The target is ribosome-binding factor A from unclassified Candidatus Omnitrophota.

Target sequence: MQGKRIERVATLVKHELGEALTKRLRDPRIGFVTVTEVKLSDDLKYAQVFYSVLGTDEEKQNTAKGLKKARGFLQHELAIALKLRLTPHLTFVLDSSLDQGMKIDRILKSIHEENTVEKQCLIP

Starting nanobody, numbered sequentially along the chain: QVQLQESGGGLVQAGGSLRLSCTASGRTFSIFEEGWFRQAPGKDREFVAAIIVRGGITDNAGSVKGRFTISRDNAKNTVYLQMNSLKPEDTAVYYCAAEENPRRLDYEDYEYWGQGTQVTVSS

Structure prediction before any mutation:
């Protein structure tokens, strides 16, 4: 792990994509997205970009659509940052670990809200 | 091409601090990454720390983590290695290195090397 250039380059890619997604990309479909991990191929031709989205399933779907549309822009931004003539091809993968935590929280809140509604709206 | 010149080495007591400098000249705009390596007598050269010029991403060898800090002054084309809490086992010749190509996968595969500066830590 320590001392490997590919890992440092992956960290740079993660930071550059985070900056591009929050500060330069103007696509209303892209919600509150966080780049969680980047895995680079050894030749830097391919990058898997893991991301999470804070929000509903609809917001996640819209973000996925927005990221696909923005791929060219994001690849251009990376080519500049990495000083490469050829940019890595980006594949976006939804990181389910945060989503599972949020799903559990929604289930717990839904149960709590159902109990509250039942008490408020009890009809004989 | 790129030329690298280290400075700041010397003799220091254990527990002390020292700051190494590495000034780059030549085609410095092409540098992607710089690093520090060291070689003790009778041992292989080992990685110490690295910094990517853009974004300031750093990495340290486990043996020096928390004690050594790499940094860069982009205006001066100078990389520093701040060495704190020095131990006798840190005694070595320290080399600055620079790389233009992020596609070189091996972390010891740097294209340009300085001549080295001696650091001696007495007990």
């Amino acid at each position: 792990m320590q001392g490997k250039r590919i890992e440092r380059v992956a960290t740079l890619v993660k930071h550059e994509l985070g900056e591009a997604l929050t500060k330069r990309l103007r696509d209303p479909r892209i919600g509150f997205v966080t780049v969680t991990e980047v895995k680079l191929s050894d030749d830097l031709k391919y990058a898997q970009v893991f991301y999470s989205v804070l929000g509903t399933d609809e917001e996640k779907q819209n973000t996925a659509k927005g990221l696909k549309k923005a791929r060219g822009f994001l690849q251009h931004e990376l080519a500049i940052a990495l000083k490469l003539r050829l940019t890595p091809h980006l594949t976006f993968v939804l990181d389910s670990s945060l989503d599972q935590g949020m799903k559990i929280d929604r289930i717990l809140k839904s149960i709590h809200e159902e109990n509250t509604v039942e008490k408020q709206c009890l009809i004989p | 091409q790129v030329q690298l010149q280290e400075s700041g080495g010397g003799l220091v007591q254990a527990g002390g601090s020292l700051r190494l400098s590495c000034t780059a000249s030549g085609r410095t705009f092409s540098i992607f990454e710089e690093g520090w390596f060291r070689q003790a007598p009778g041992k292989d050269r080992e990685f110490v720390a690295a910094i990517i010029v853009r974004g300031g991403i750093t990495d340290n060898a486990g043996s020096v983590k928390g004690r050594f800090t790499i940094s860069r002054d982009n205006a001066k084309n100078t990389v520093y290695l701040q060495m704190n809490s020095l131990k006798p086992e840190d005694t070595a010749v320290y080399y600055c290195a620079a790389e233009e190509n992020p596609r070189r996968l091996d972390y010891e595969d740097y294209e340009y090397w300085g001549q080295g500066t001696q650091v001696t830590v007495s007990s």

All structures and effects on binding described here were computed, not measured.

The first variant was E33Y, in CDR1, where the binder's Glu33 lay against the target's Arg5 and formed salt bridges with Arg5 and Arg8. According to the structural model, E33Y greatly decreased binding, and no reliable pose emerged. Tyrosine is bulky and neutral, so it probably could not stand in for a carboxylate between these helical arginines.

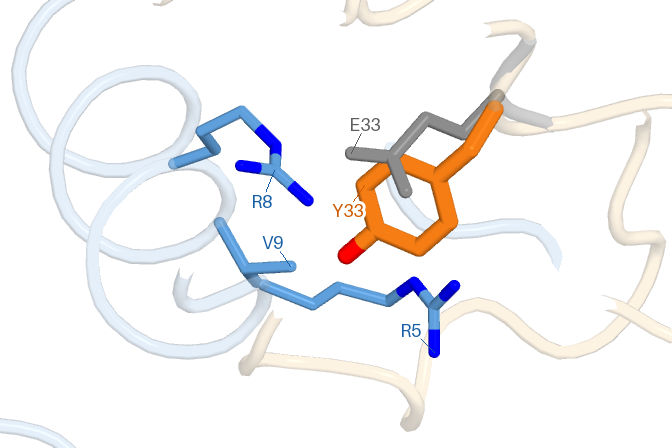
E33Y laid onto the template's pose near target Arg5, Arg8 and Val9, with the old side chain gray, the new one orange and target residues blue. These views use one predicted model apiece and draw its polar contacts as dashes; the text counts only contacts that most of the models share.

Y110D changed a CDR3 tyrosine that only grazed the target's Arg5 and Arg8. With Y110D, the binder was predicted to grip far worse, and it could not be placed with confidence. An acid near arginines looks attractive, and such faint contacts do not explain the loss.

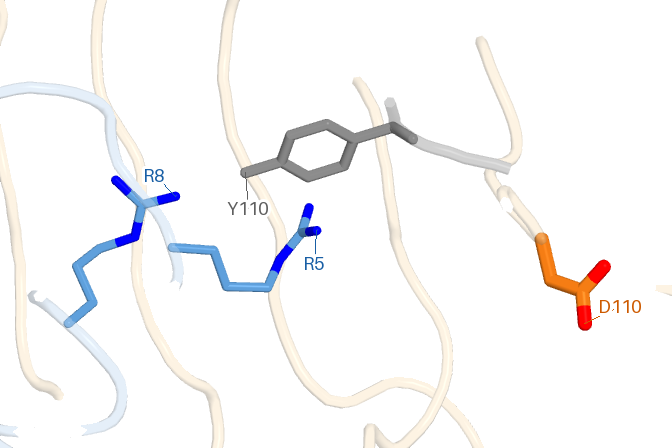
Y110D laid onto the template's pose, with target Arg5 and Arg8.

In F29Y+D59R, Phe29 of CDR1 had hydrogen-bonded through its backbone to the target's Lys83, while Asp59 of CDR2 had bonded to the target's Gly3 backbone and made a salt bridge with Arg8. The computed effect was strongly unfavorable, leaving no trustworthy pose. Reversing a charge beside Arg8 is the likelier cause, though the changes were not separated.

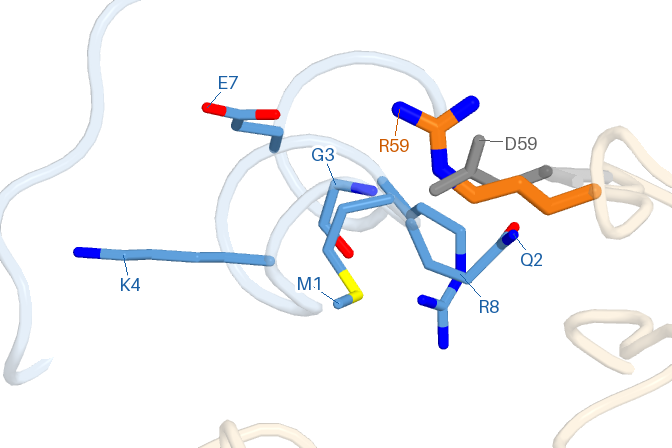
D59R with target Met1, Gln2, Gly3, Lys4, Glu7 and Arg8.

R104S shortened a CDR3 arginine whose backbone hydrogen-bonded to the target's Arg5. Predicted binding under R104S was improved, and this variant became the template. Ser104 only brushed the target's Arg5 and Asp42, but the binder's Pro102 and Leu105 now rested on Arg5, and its Arg54 reached the target's Leu12. The binder's Arg103 let go of Leu44, Leu84 and Leu86. Removing a long cation near a basic surface may have let the loop resettle.

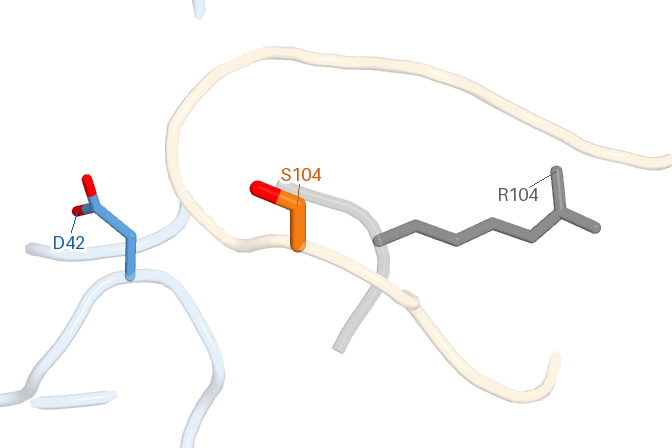
R104S with target Asp42, the old binder laid onto the new pose.

F32H altered the CDR1 phenylalanine lying on the target's Val9 and Leu12. The model indicated a large decrease in binding and gave no dependable pose. These aliphatic helix residues presumably suit a nonpolar ring better than a smaller, polar imidazole.

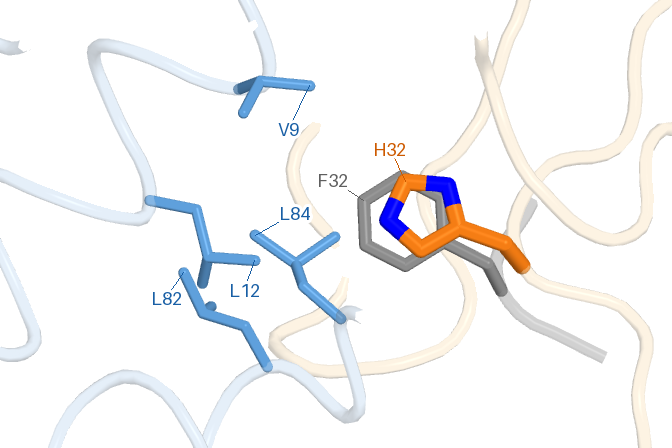
F32H with target Val9, Leu12, Leu82 and Leu84.

E34D+P102A paired a CDR1 glutamate that had no steady target contact with a CDR3 proline that sat against the target's Arg5 and Leu84. The resulting binder was expected to grip better, and both changes were kept. Asp34 remained out of contact, while Ala102 nestled against the target's Leu82 and formed a backbone-to-backbone hydrogen bond with it. The binder's Ser30 and Asn101 engaged Lys83 and its Glu33 gained contact with Arg5, although its Leu105 lost Arg5, Ile6 and Leu40. Replacing proline frees a backbone NH, which could explain the new bond, but P102A was not tested alone.

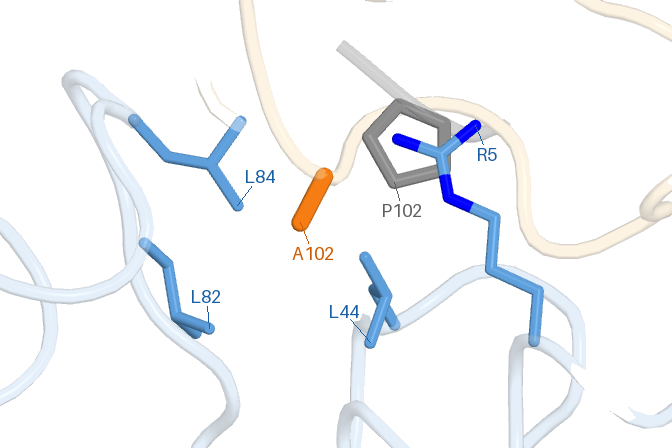
P102A with target Arg5, Leu44, Leu82 and Leu84, the old binder laid onto the new pose.

Next came I31P+E33D+E100T. Ile31 in CDR1 and Glu100 in CDR3 had only skimmed the target's Lys83, whereas Glu33 still paired with Arg5 and Arg8. The predicted effect was highly unfavorable, and the complex was left uncertain. Aspartate keeps the charge but may not reach as far, and the proline could also have distorted CDR1.

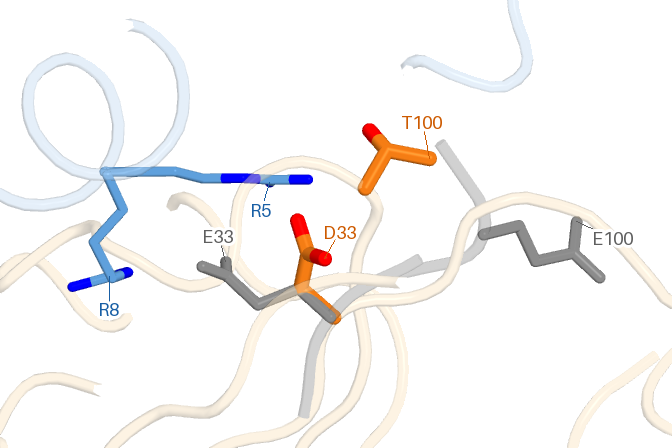
E33D and E100T laid onto the template's pose, with target Arg5 and Arg8.

E33D+R54L+G55N shortened the same glutamate and changed CDR2. There, Arg54 had lain against the target's Leu12, Glu16 and Ala81 and made a salt bridge with Glu16, despite the like charge of the target's Arg24 nearby. Gly55 had no lasting contact. Modelled binding was severely impaired, with no convincing pose. Leucine cannot pair with Glu16, so ionic anchors may have been weakened in both loops at once.

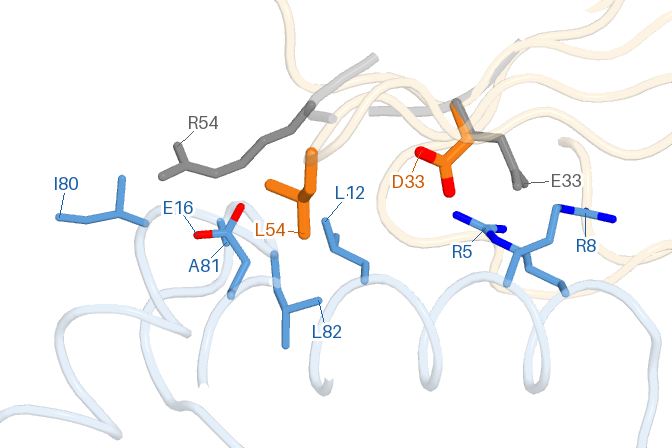
R54L and E33D laid onto the template's pose, with target Arg5, Arg8, Leu12, Glu16, Ile80, Ala81 and Leu82.

R54P+L105Y replaced that arginine together with Leu105 of CDR3, which touched the target's Ile6, Val9, Asp42 and Leu44. In the model, the pair sharply decreased binding, and no clear arrangement was found. Proline gives up the Glu16 salt bridge and constrains the backbone, while tyrosine might crowd the leucine's site. Either could have been responsible.

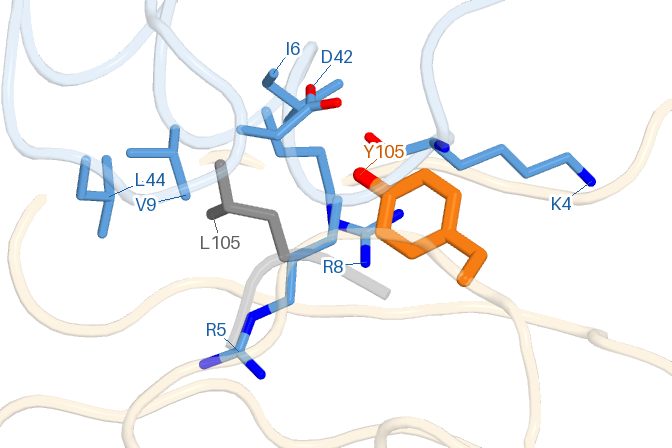
L105Y laid onto the template's pose, with target Lys4, Arg5, Ile6, Arg8, Val9, Asp42 and Leu44.

E33T+E99S removed both Glu33, the partner of the target's Arg5 and Arg8, and CDR3's Glu99, which leaned on Arg5. The computed grip was much worse, and the binder found no reliable position. Short, neutral hydroxyl side chains probably left this basic patch without enough countercharge.

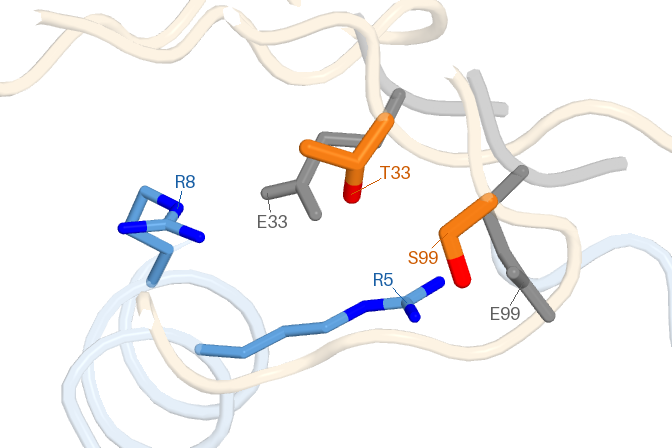
E33T and E99S laid onto the template's pose, with target Arg5 and Arg8.

In Y110D+E111K, toward the end of CDR3, Tyr110 had just grazed the target's Arg8 and Glu111 had no consistent contact. The predicted effect was favorable, and the pair entered the template. Asp110 made no steady contact, and Lys111 lightly touched the target's Met1. The binder's Ser104 lost a backbone bond to Arg5, and its Leu105 left Ile6 and Val9. These contacts do not account for the gain. Y110D alone had fared badly, so the neighboring lysine, which offsets its charge, or the intervening changes may have made the difference.

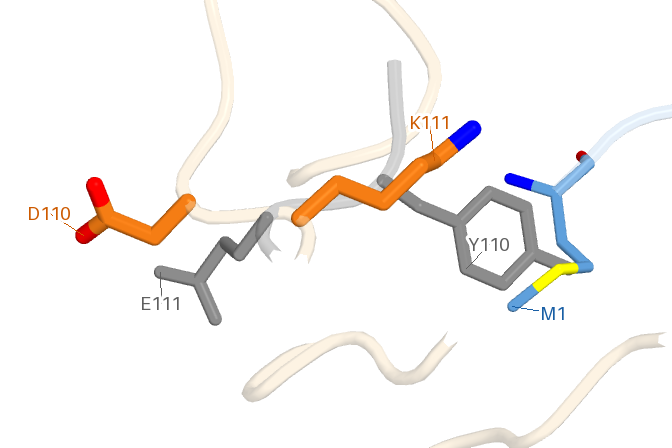
Y110D and E111K with target Met1, the old binder laid onto the new pose.

F32W enlarged the CDR1 ring, which by then contacted the target's Val9, Leu12, Leu82 and Lys83. Binding was predicted to be heavily impaired, and no credible pose remained. Taken with the histidine result, this suggests that the site selects for size and shape as well as hydrophobicity.

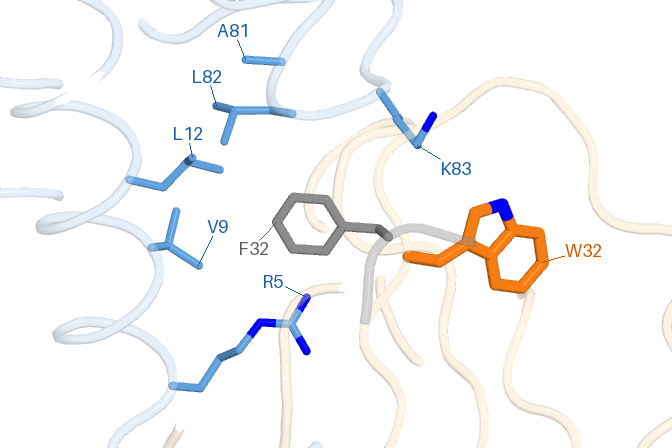
F32W laid onto the template's pose, with target Arg5, Val9, Leu12, Ala81, Leu82 and Lys83.

S30N changed a CDR1 serine in marginal contact with the target's Lys83. According to the model, it left binding essentially unaffected, and the template kept its serine. Asn30 touched Lys83 just as lightly, as might be expected of a small polar residue at the rim.

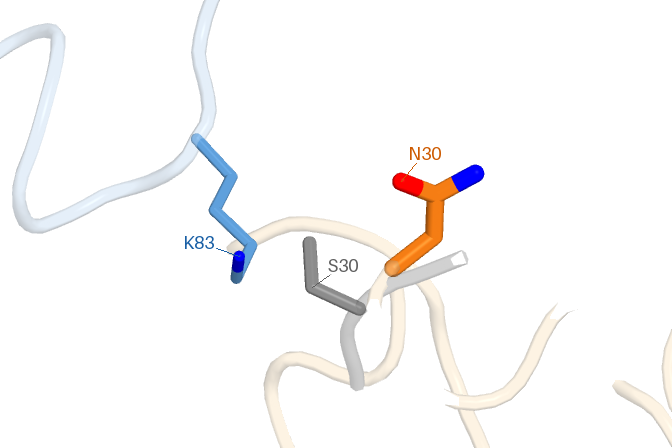
S30N with target Lys83.

F32A+A97I+L105R stripped the ring from Phe32 and changed two CDR3 residues: Ala97, which rested on the target's Met1, and Leu105, which no longer made steady contact. This binder was predicted to grip far worse and had no well-defined pose. Alanine would leave the hydrophobic patch uncovered, though extra bulk beside Met1 or the added positive charge could also have contributed.

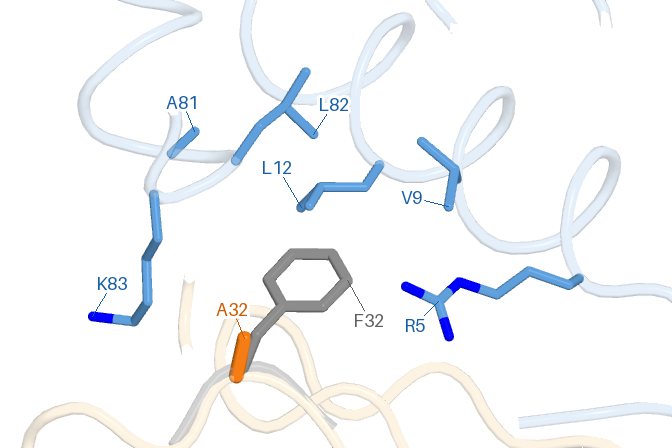
F32A laid onto the template's pose, with target Arg5, Val9, Leu12, Ala81, Leu82 and Lys83.

F29W+D106E+Y107S involved Phe29 in CDR1 and Asp106 and Tyr107 in CDR3, none of which then touched the target steadily. The computed effect was favorable, and all three changes were carried forward. Trp29 made a backbone hydrogen bond to the target's Lys83, Glu106 brushed Gln2, and Ser107 stayed out of contact. That bond does not use the indole, so any benefit may have come through loop conformation, and no single change can be credited.

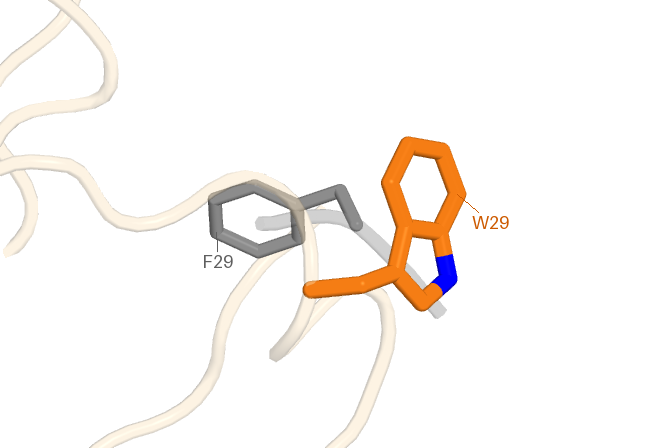
F29W, the old binder laid onto the new pose, with no target residue close enough to draw.

In F32Y+R54I+R103N, Phe32 had rested on the target's Leu12, Leu82 and Lys83, and Arg54 still paired with Glu16. Arg103 of CDR3 had hydrogen-bonded to the target's Asp43 backbone and lain along Leu84. Predicted binding was badly impaired, and the pose was unresolved. A hydroxyl on a hydrophobic patch, a lost salt bridge and a shorter reach in CDR3 are all plausible causes.

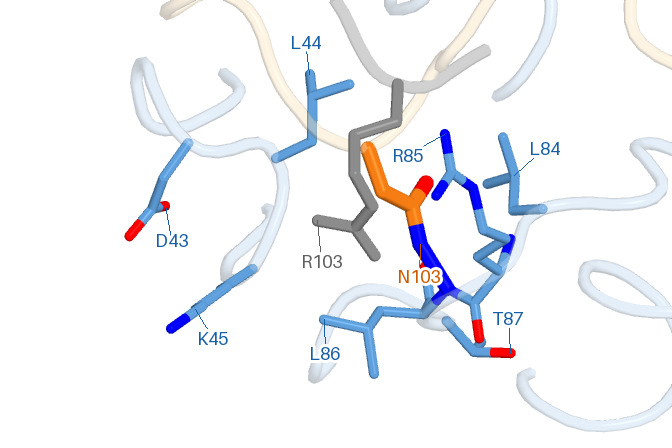
R103N with target Asp43, Leu44, Lys45, Leu84, Arg85, Leu86 and Thr87.

The best design therefore carried F29W+E34D+P102A+R104S+D106E+Y107S+Y110D+E111K. It was predicted to bind far better than the starting nanobody, with moderate confidence in the modelled interface.

Final sequence: QVQLQESGGGLVQAGGSLRLSCTASGRTWSIFEDGWFRQAPGKDREFVAAIIVRGGITDNAGSVKGRFTISRDNAKNTVYLQMNSLKPEDTAVYYCAAEENARSLESEDDKYWGQGTQVTVSS

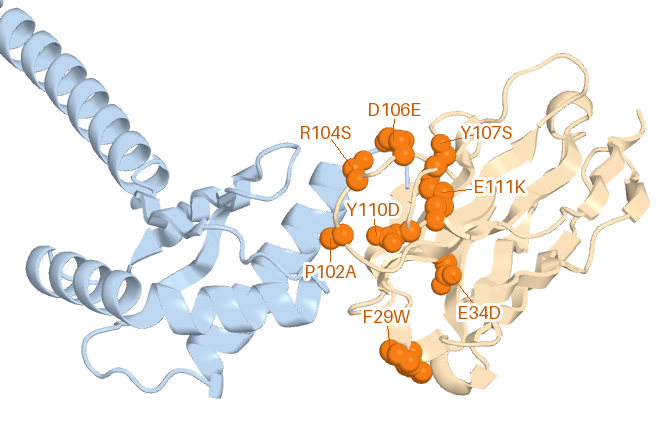
The final complex, with the target pale blue, the binder pale orange and side chains that differ from the start as orange spheres.

The predictions favored a binder that met the target's basic helix with acids and covered the adjoining hydrophobic patch. In the final model, the binder's Glu33 and Asp59 paired with Arg8, its Phe32 lay on Leu12 and Leu82, and its Arg54 paired with Glu16. Binder Ile52 and Ile57 covered Arg8 and Leu12, while Phe37, Phe47, Ala97 and Glu99 held the target's N-terminus, although of these only Ala97 and Glu99 were varied. In CDR3, the favored design had alanine at 102, bonded to the target's Leu82 backbone, a small neutral residue at 104, and Arg103 reaching the target's Asp43 backbone.

The predictions argued most directly against replacing the binder's Phe32 with a polar or larger ring, or its Glu33 with a bulky neutral residue. Shortening Glu33, reversing the charge of Asp59 and removing Arg54 also looked costly, but were seen only alongside other changes. The predicted gains came from variants that kept those anchors and adjusted the loops around them, chiefly CDR3.